Target sequence: MQGKGNANIKNYLKNGGNFLGICAGSYYSGNYVEFAKGTNIEVIGERELKIFNGTVRGPLLAPYYYNSHKGVRAAYLKINPTLNLNIKDCYAFYNGGGYFVDAENTKDTEIIASYEDNKPAIIKCTYGDGKAILSGVHLEYEPALIKNQSLNNIRKILKAHDTERIKLLNYILDFFGNSLIERNL

Starting binder sequence: GVEKFKKDVLAFFRKIQIEAEDAEEEIEAVAGELSEDEVIELRREKFRKVAALELIAGLLIDYLGYNEPLP

Backbone model:
Amino acid sequence: MQGKGNANIKNYLKNGGNFLGICAGSYYSGNYVEFAKGTNIEVIGERELKIFNGTVRGPLLAPYYYNSHKGVRAAYLKINPTLNLNIKDCYAFYNGGGYFVDAENTKDTEIIASYEDNKPAIIKCTYGDGKAILSGVHLEYEPALIKNQSLNNIRKILKAHDTERIKLLNYILDFFGNSLIERNL
Amino acid sequence: GVEKFKKDVLAFFRKIQIEAEDAEEEIEAVAGELSEDEVIELRREKFRKVAALELIAGLLIDYLGYNEPLP
Repeated sequence: MQGKGNANIKNYLKNGGNFLGICAGSYYSGNYVEFAKGTNIEVIGERELKIFNGTVRGPLLAPYYYNSHKGVRAAYLKINPTLNLNIKDCYAFYNGGGYFVDAENTKDTEIIASYEDNKPAIIKCTYGDGKAILSGVHLEYEPALIKNQSLNNIRKILKAHDTERIKLLNYILDFFGNSLIERNL
Repeated sequence: GVEKFKKDVLAFFRKIQIEAEDAEEEIEAVAGELSEDEVIELRREKFRKVAALELIAGLLIDYLGYNEPLP
């Protein structure tokens, strides 16, 4: 996706559109990407969308491997207590994701969830009249659909904590759904 | 309303996840016969569809609530 497509996305957002960027989509959505710096698969540079006003850096929890699942994790997430979801944490599928550098101090940016070390994992950004949620993890991944046997331990952890994941996912979907209703009124 | 929107988005997420699992399975079936660079290129090819669907989902969250349906 290059110049013209990115300009259309930016205009869509400025005019009240909604955007959800997950994993690769989150790396694409910052001012600057810093992926796997110092390795033969590094991706470093400015990005055009600039929905998050900062650097998206990763992988955080483990190296990314093109030819194996060694880097897959059940990522522990601390949920922002101000969301009032009656849950403190959850687990989500992780492979190669990053974090949003200094998002806690970035204008028009709110933290939805953080990794165990408090690095921002899921954020909400305002861009013009539009709203975006960006995530370093696959919060949308259902544990029951993970079939690979090498991921059995990951699947078990995710299934054991699936209620909390679903609550956080529903918060995000409710946010976008309510935004659509408000825009149509 | 919102419940139909959520149902449709969740169904789309399931579709993308299944596509990703299928792509992984296809890569694993041949990876032992390929060099590292060949696996990287195969992964890019197989995941091009998944990456496009993920980007479209992110752009079309409003469209899933309004304008029906993804192709």

The target is a biotin-protein ligase N-terminal domain-containing protein from the spotted fever group, and the binder is a 71-residue minibinder. The binder's first helix lays F5, V9, L10 and F13 on a largely nonpolar target surface that includes L20, L173, F176 and L180, while its K6 and R14 form salt bridges with target D174 and E142. Its second helix meets the target loop at Y66 and N67, and its second strand lies beside target N18 and F19. Every structure and binding outcome described here is computed, not measured.

The first mutant is Q17G/A51G/D62N, and its predicted interaction loses a great deal of strength against the starting design. In that design, binder Q17 rests on target Y141 and L145 and hydrogen-bonds to the E142 backbone. Binder D62 bonds to target Y12 and N18 and pairs with R183, while binder A51 has no stable contact. The mutant cannot be placed reliably. The lost side chain, lost charge and added glycine flexibility could all contribute.

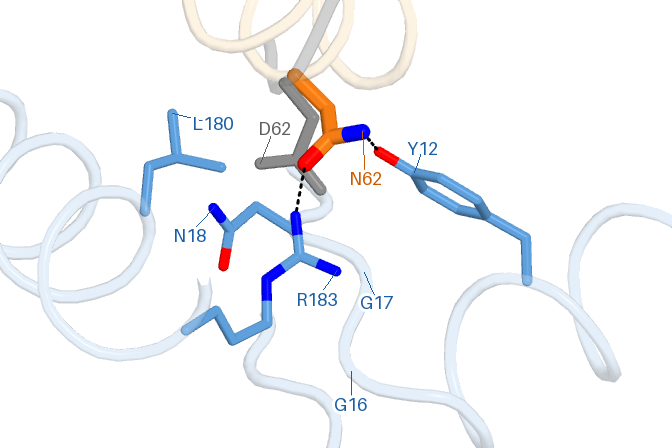
D62N near target Y12, N18 and R183, with the old side chain gray, the new one orange and target residues blue. In every panel, a dashed line is a polar contact in that particular model; the text goes by what most predictions agree on, which may be fewer bonds.

Here's the takeaway for F5Q/L10N/F13A: predicted binding deteriorates sharply. Binder F5 originally covers target F176, G177 and L180, binder L10 meets target L169 and L173, and binder F13 meets target L20 and E140. No dependable complex emerges for the mutant. Polar or small side chains probably cannot bury this surface, though their individual costs are unresolved.

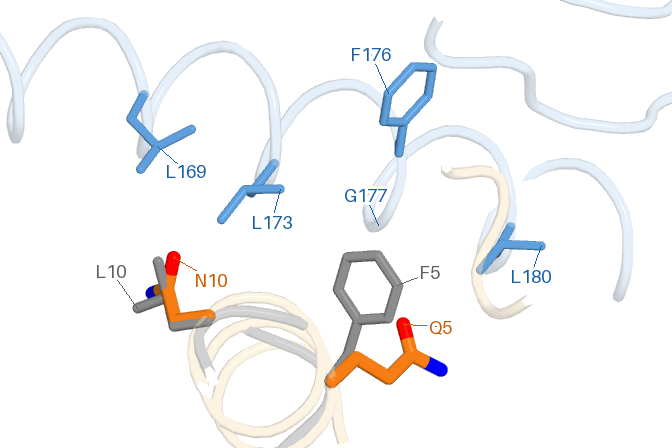
F5Q and L10N beside target L169, L173, F176 and L180.

The likely effect of F5V/Q17L/G58W is much weaker predicted binding. Again the binder's placement is uncertain. Valine has less reach toward target F176 and L180, leucine cannot supply glutamine's hydrogen bond to target E142, and tryptophan may crowd the spot where binder G58 bonds to the backbone of target L20.

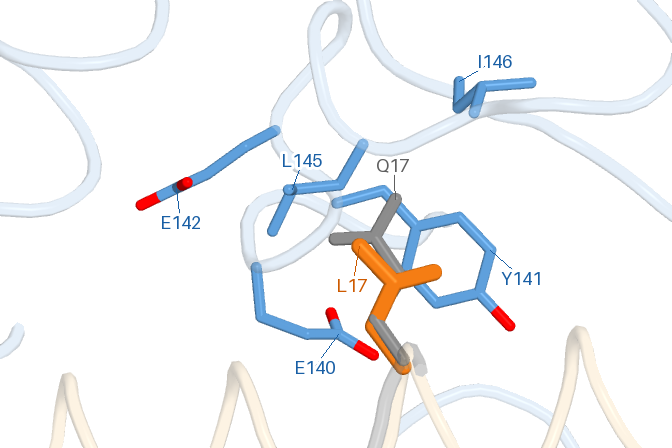
Q17L beside target Y141, E142 and L145.

The modelled interaction of V2I/Q17G/L55I loses strength against the starting design. Binder I2 keeps target G177 but lets go of I181, and binder G17 only grazes target Y141 and L145, with no bond to E142. Binder R43 also leaves target Y66. New contacts from binder I55 to target M1, G25 and Y28, and from binder E21 to target Y141, apparently do not compensate.

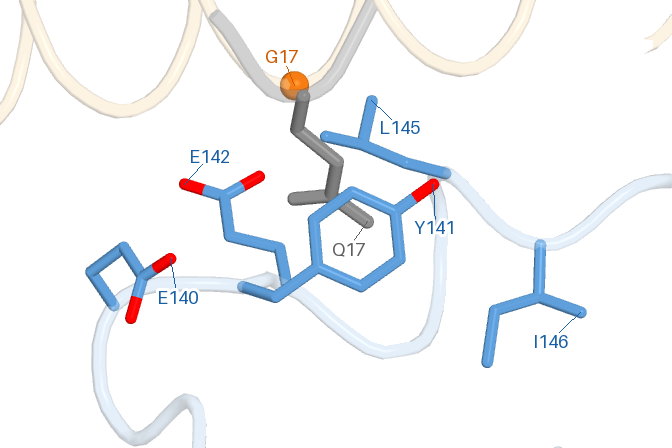
Q17G with target Y141, E142 and L145.

For L59N/I61F/L64V, the takeaway is that predicted binding improves. The binder shifts, and its N59 gives up leucine's packing on target I9 and F19. Binder F61 only brushes target N18 and L20, where isoleucine rested on N18 and F176. Position 64 stays unengaged, and binder D62 loses target N18. These contacts do not explain the gain. All three mutations carry forward in the best design so far.

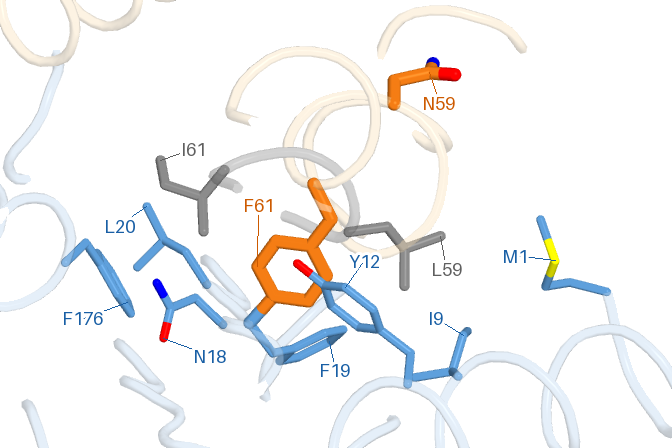
I61F and L59N near target I9, N18, F19, L20 and F176.

The expected effect of L10W/Q17R/V39S/Y66I is that binding gets far weaker than in the best design so far. Binder W10 spreads from target L173 to I166, L169 and N170, and binder R17 trades the bond to target E142 and packing on L145 for a salt bridge with E140. Binder S39 loses target Y66 and N67, and binder I66 loses target Y12. The binder moves, so the larger side chains may gain their contacts at the expense of the overall fit.

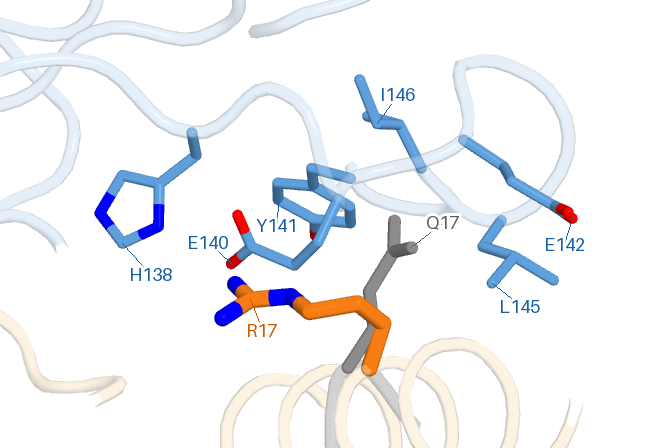
Q17R among target E140, Y141, E142 and L145.

The computed interaction of R43M/E54H/F61P loses strength against the best design so far. Binder M43 still lies against target Y66 but lacks arginine's hydrogen bonds to target Y64 and the Y66 backbone. Binder H54 loses target H138, position 61 loses its faint contacts, and the binder shifts. Proline, which has no backbone NH, may also distort the strand.

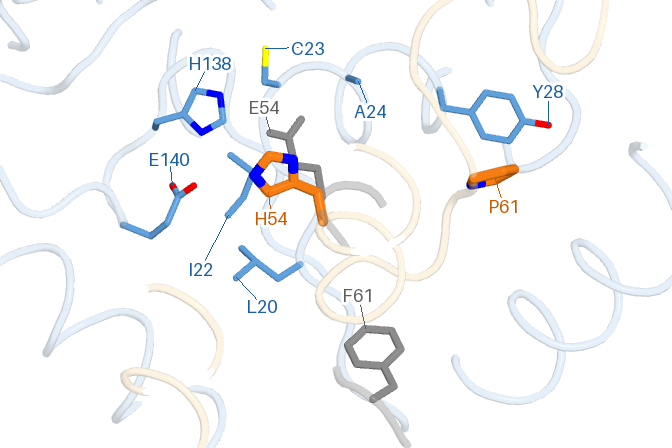
E54H and F61P near target L20, I22 and H138.

The takeaway for R14Q/F61L/V64L is that predicted binding deteriorates. Binder Q14 keeps target L145 but loses the salt bridge to E142. As the binder repositions, its L61 reaches target L180, and its L64 makes no lasting contact. The missing charge pair is a plausible cause, although this mutant does not isolate it.

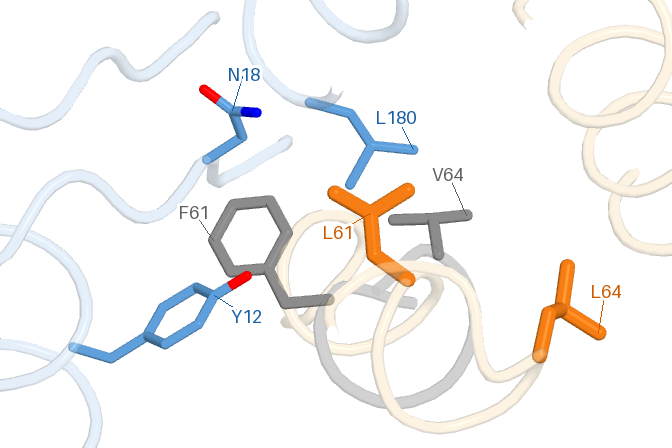
F61L and V64L near target Y12, N18 and L180, with the old binder laid onto the new pose.

With F13L/R43W/F61M, binding is expected to get weaker. Binder L13 keeps target E140 but not L20, and binder M61 just skims target L180. Binder W43 contacts target I41, Y64 and Y66 and still bonds to Y64, but the bond to the Y66 backbone goes, as does binder V39's contact with target N67. A bulky neutral ring may fit this loop less well than a flexible, charged arginine.

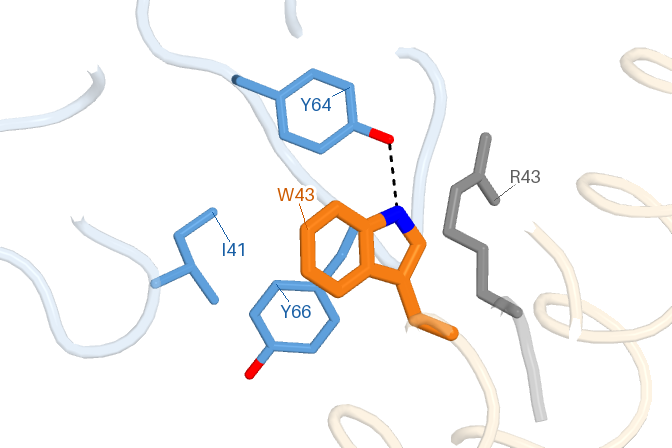
R43W beside target I41, Y64 and Y66.

The predicted interaction of V2S/E28K/R43V/L55D falls short of the best design so far. Binder S2 loses target G177 and I181, and binder K28 loses glutamate's hydrogen bonds to target H69 and N148. Binder V43 retains only packing on target Y66, while binder D55 drops a faint contact with target F19. The binder shifts, and the cost may be spread over both of its helices.

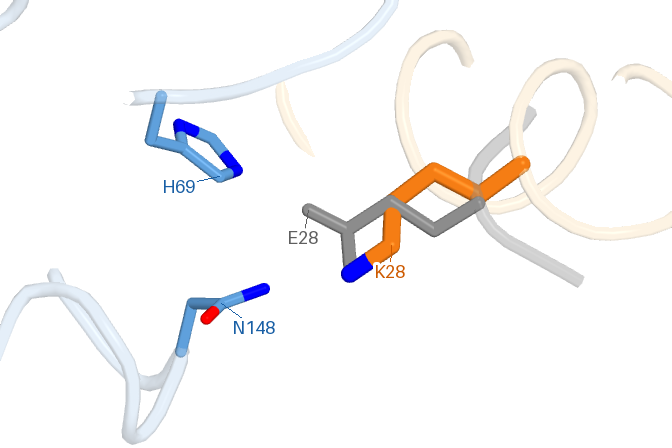
E28K beside target H69 and N148.

Here's the takeaway for V2I/D62I/Y63F/E68F: predicted binding improves. Binder I2 keeps valine's contacts with target G177 and I181, and the other three positions, previously unengaged, join a rearranged interface. Binder I62 rests on target L20. Binder F63 lies against target F19, G25 and Y28 and pairs its backbone with L20 and I22. Binder F68 reaches target F35, I41 and Y64, and binder N59 gains backbone bonds to target Y12 and N18. The more hydrophobic segment probably settles more readily along the target's strand. All four mutations carry forward.

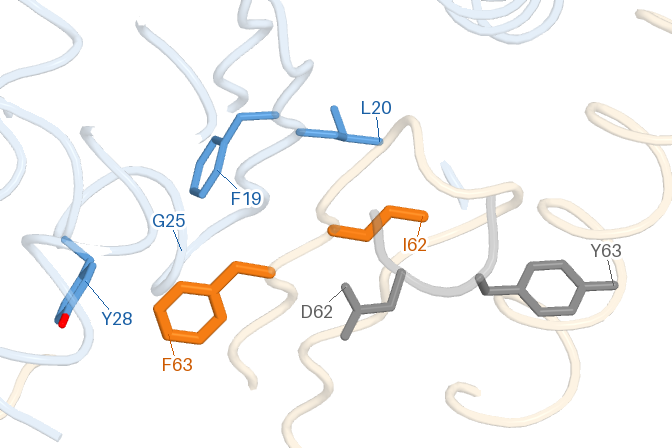
Y63F and D62I with target F19, L20, G25 and Y28, the old binder overlaid on the new pose.

The likely effect of K4E/F13L/L53N is that modelled binding gets neither clearly stronger nor weaker. Binder position 4 has no stable contact either way, binder L13 keeps target E140 while losing L20, and binder N53 loses target M1. Those lost contacts seem dispensable here. The best design so far stays unchanged.

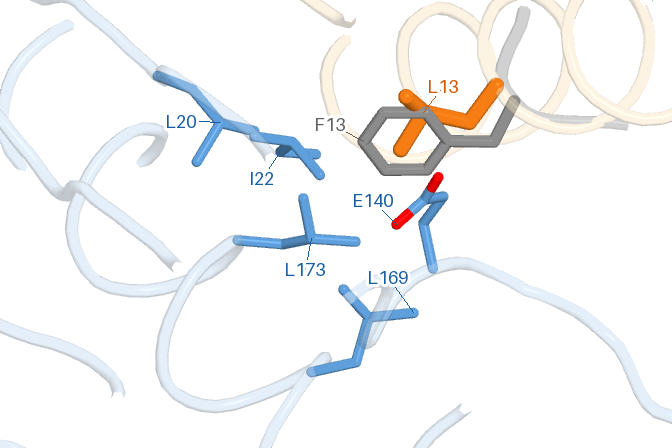
F13L among target L20, E140, L169 and L173.

The predicted interaction of F13L/I18K/L70E roughly keeps the strength of the best design so far. Binder L13 again loses target L20, and binder K18 newly meets target L145. Binder E70 keeps the bond to target R47, presumably because that bond uses the binder's backbone. Binder R43 releases target Y66 as binder E36 and I40 gain target N67, suggesting some freedom in how this loop is held. These mutations are not kept.

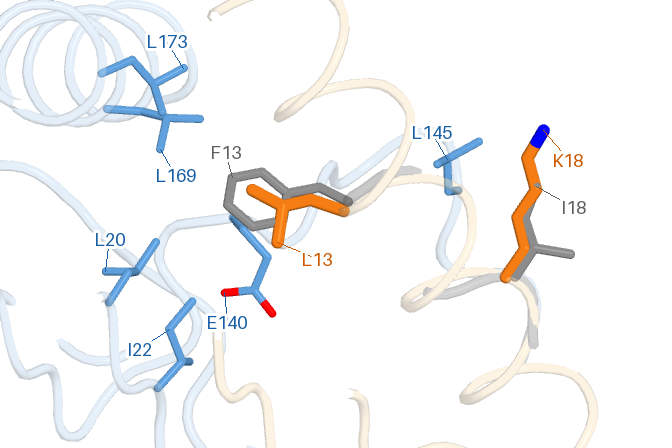
F13L and I18K near target L20, E140 and L145.

For E24K/N59A/G65D, the takeaway is that computed binding deteriorates. Binder K24 only grazes target H69, where glutamate packed. Binder A59 keeps target L180 and a backbone bond to N18, but loses bonds to Y12, F176 and R183. Binder D65 touches target A24 in place of glycine's backbone pairing with target I22. The strand may be loosened at both ends.

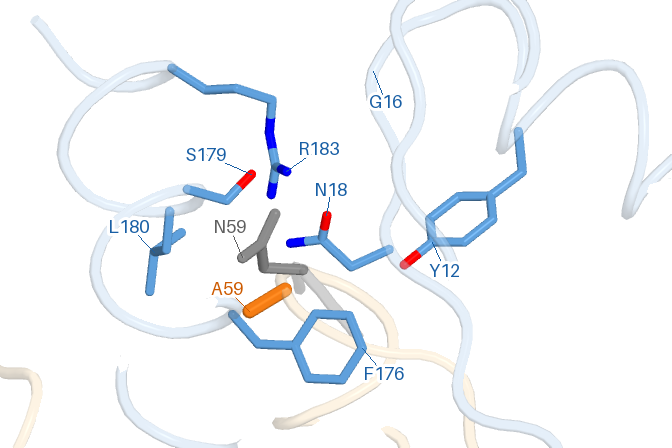
N59A among target Y12, N18, F176, L180 and R183.

The expected effect of F61I/I62D/F63Y/F68E, which restores four starting residues, is weaker binding. Binder positions 61 and 63 lose their backbone pairing with target N18, L20 and I22. Binder I61 now meets target L20 and F176, binder D62 moves from target L20 to Y12, and binder Y63 meets target I9 and F19. Binder E68 leaves the patch at target F35, I41 and Y64. This suggests that the replaced side chains, as a group, hold the strand in register.

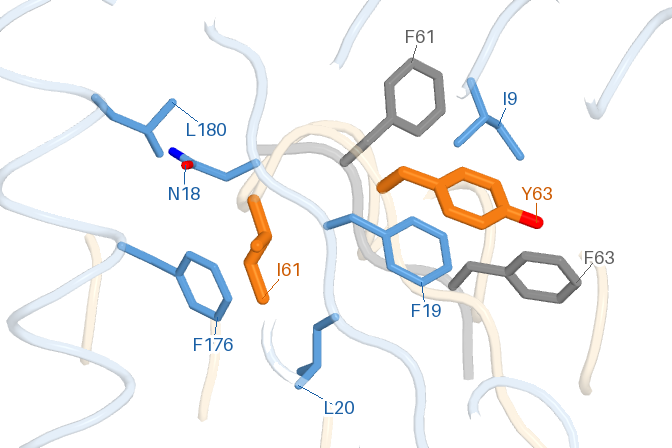
F63Y and F61I near target I9, F19, L20 and F176, with the old binder laid onto the new pose.

The best design overall carries V2I/L59N/I61F/D62I/Y63F/L64V/E68F and is predicted to bind far better than the start, with a confidently modelled interface.

Final binder sequence: GIEKFKKDVLAFFRKIQIEAEDAEEEIEAVAGELSEDEVIELRREKFRKVAALELIAGNLFIFVGYNFPLP

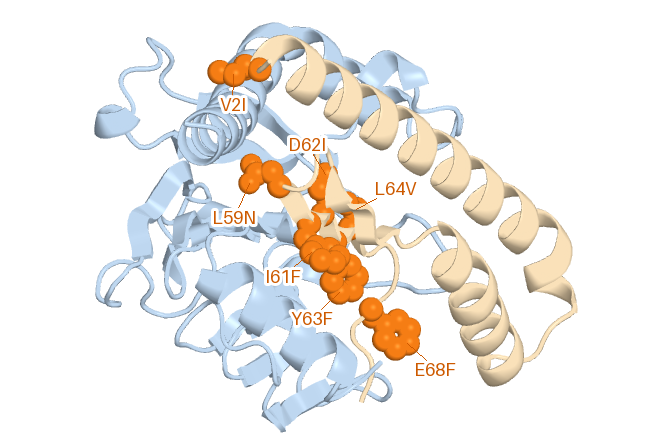
The final complex, with the target pale blue, the binder pale orange and side chains that differ from the start as orange spheres.

The predictions favor a binder that pairs a strand with the target backbone from N18 to I22. Binder N59 supplies polar bonds at one end and G65 pairs at the other, with hydrophobic F61, I62 and F63 between them covering target Y12, F19, L20 and Y28. Beyond the strand, an aromatic residue at binder position 68 suits target F35, I41 and Y64.

They also favor a first helix with nonpolar side chains at positions 2, 5, 9 and 10, facing the target from L173 to I181, and either phenylalanine or leucine at 13. Along that helix, binder R14 and Q17 engage target E142, and binder E28 bonds to target H69 and N148. On the second helix, binder V39 and R43 meet the loop around target Y66.

Because mutations always come in groups, these single-position preferences are inferences. The predictions argue against making the helix's nonpolar face polar, replacing binder Q17 or R43, putting proline in the strand, or placing acidic residues at binder positions 62, 65 and 68.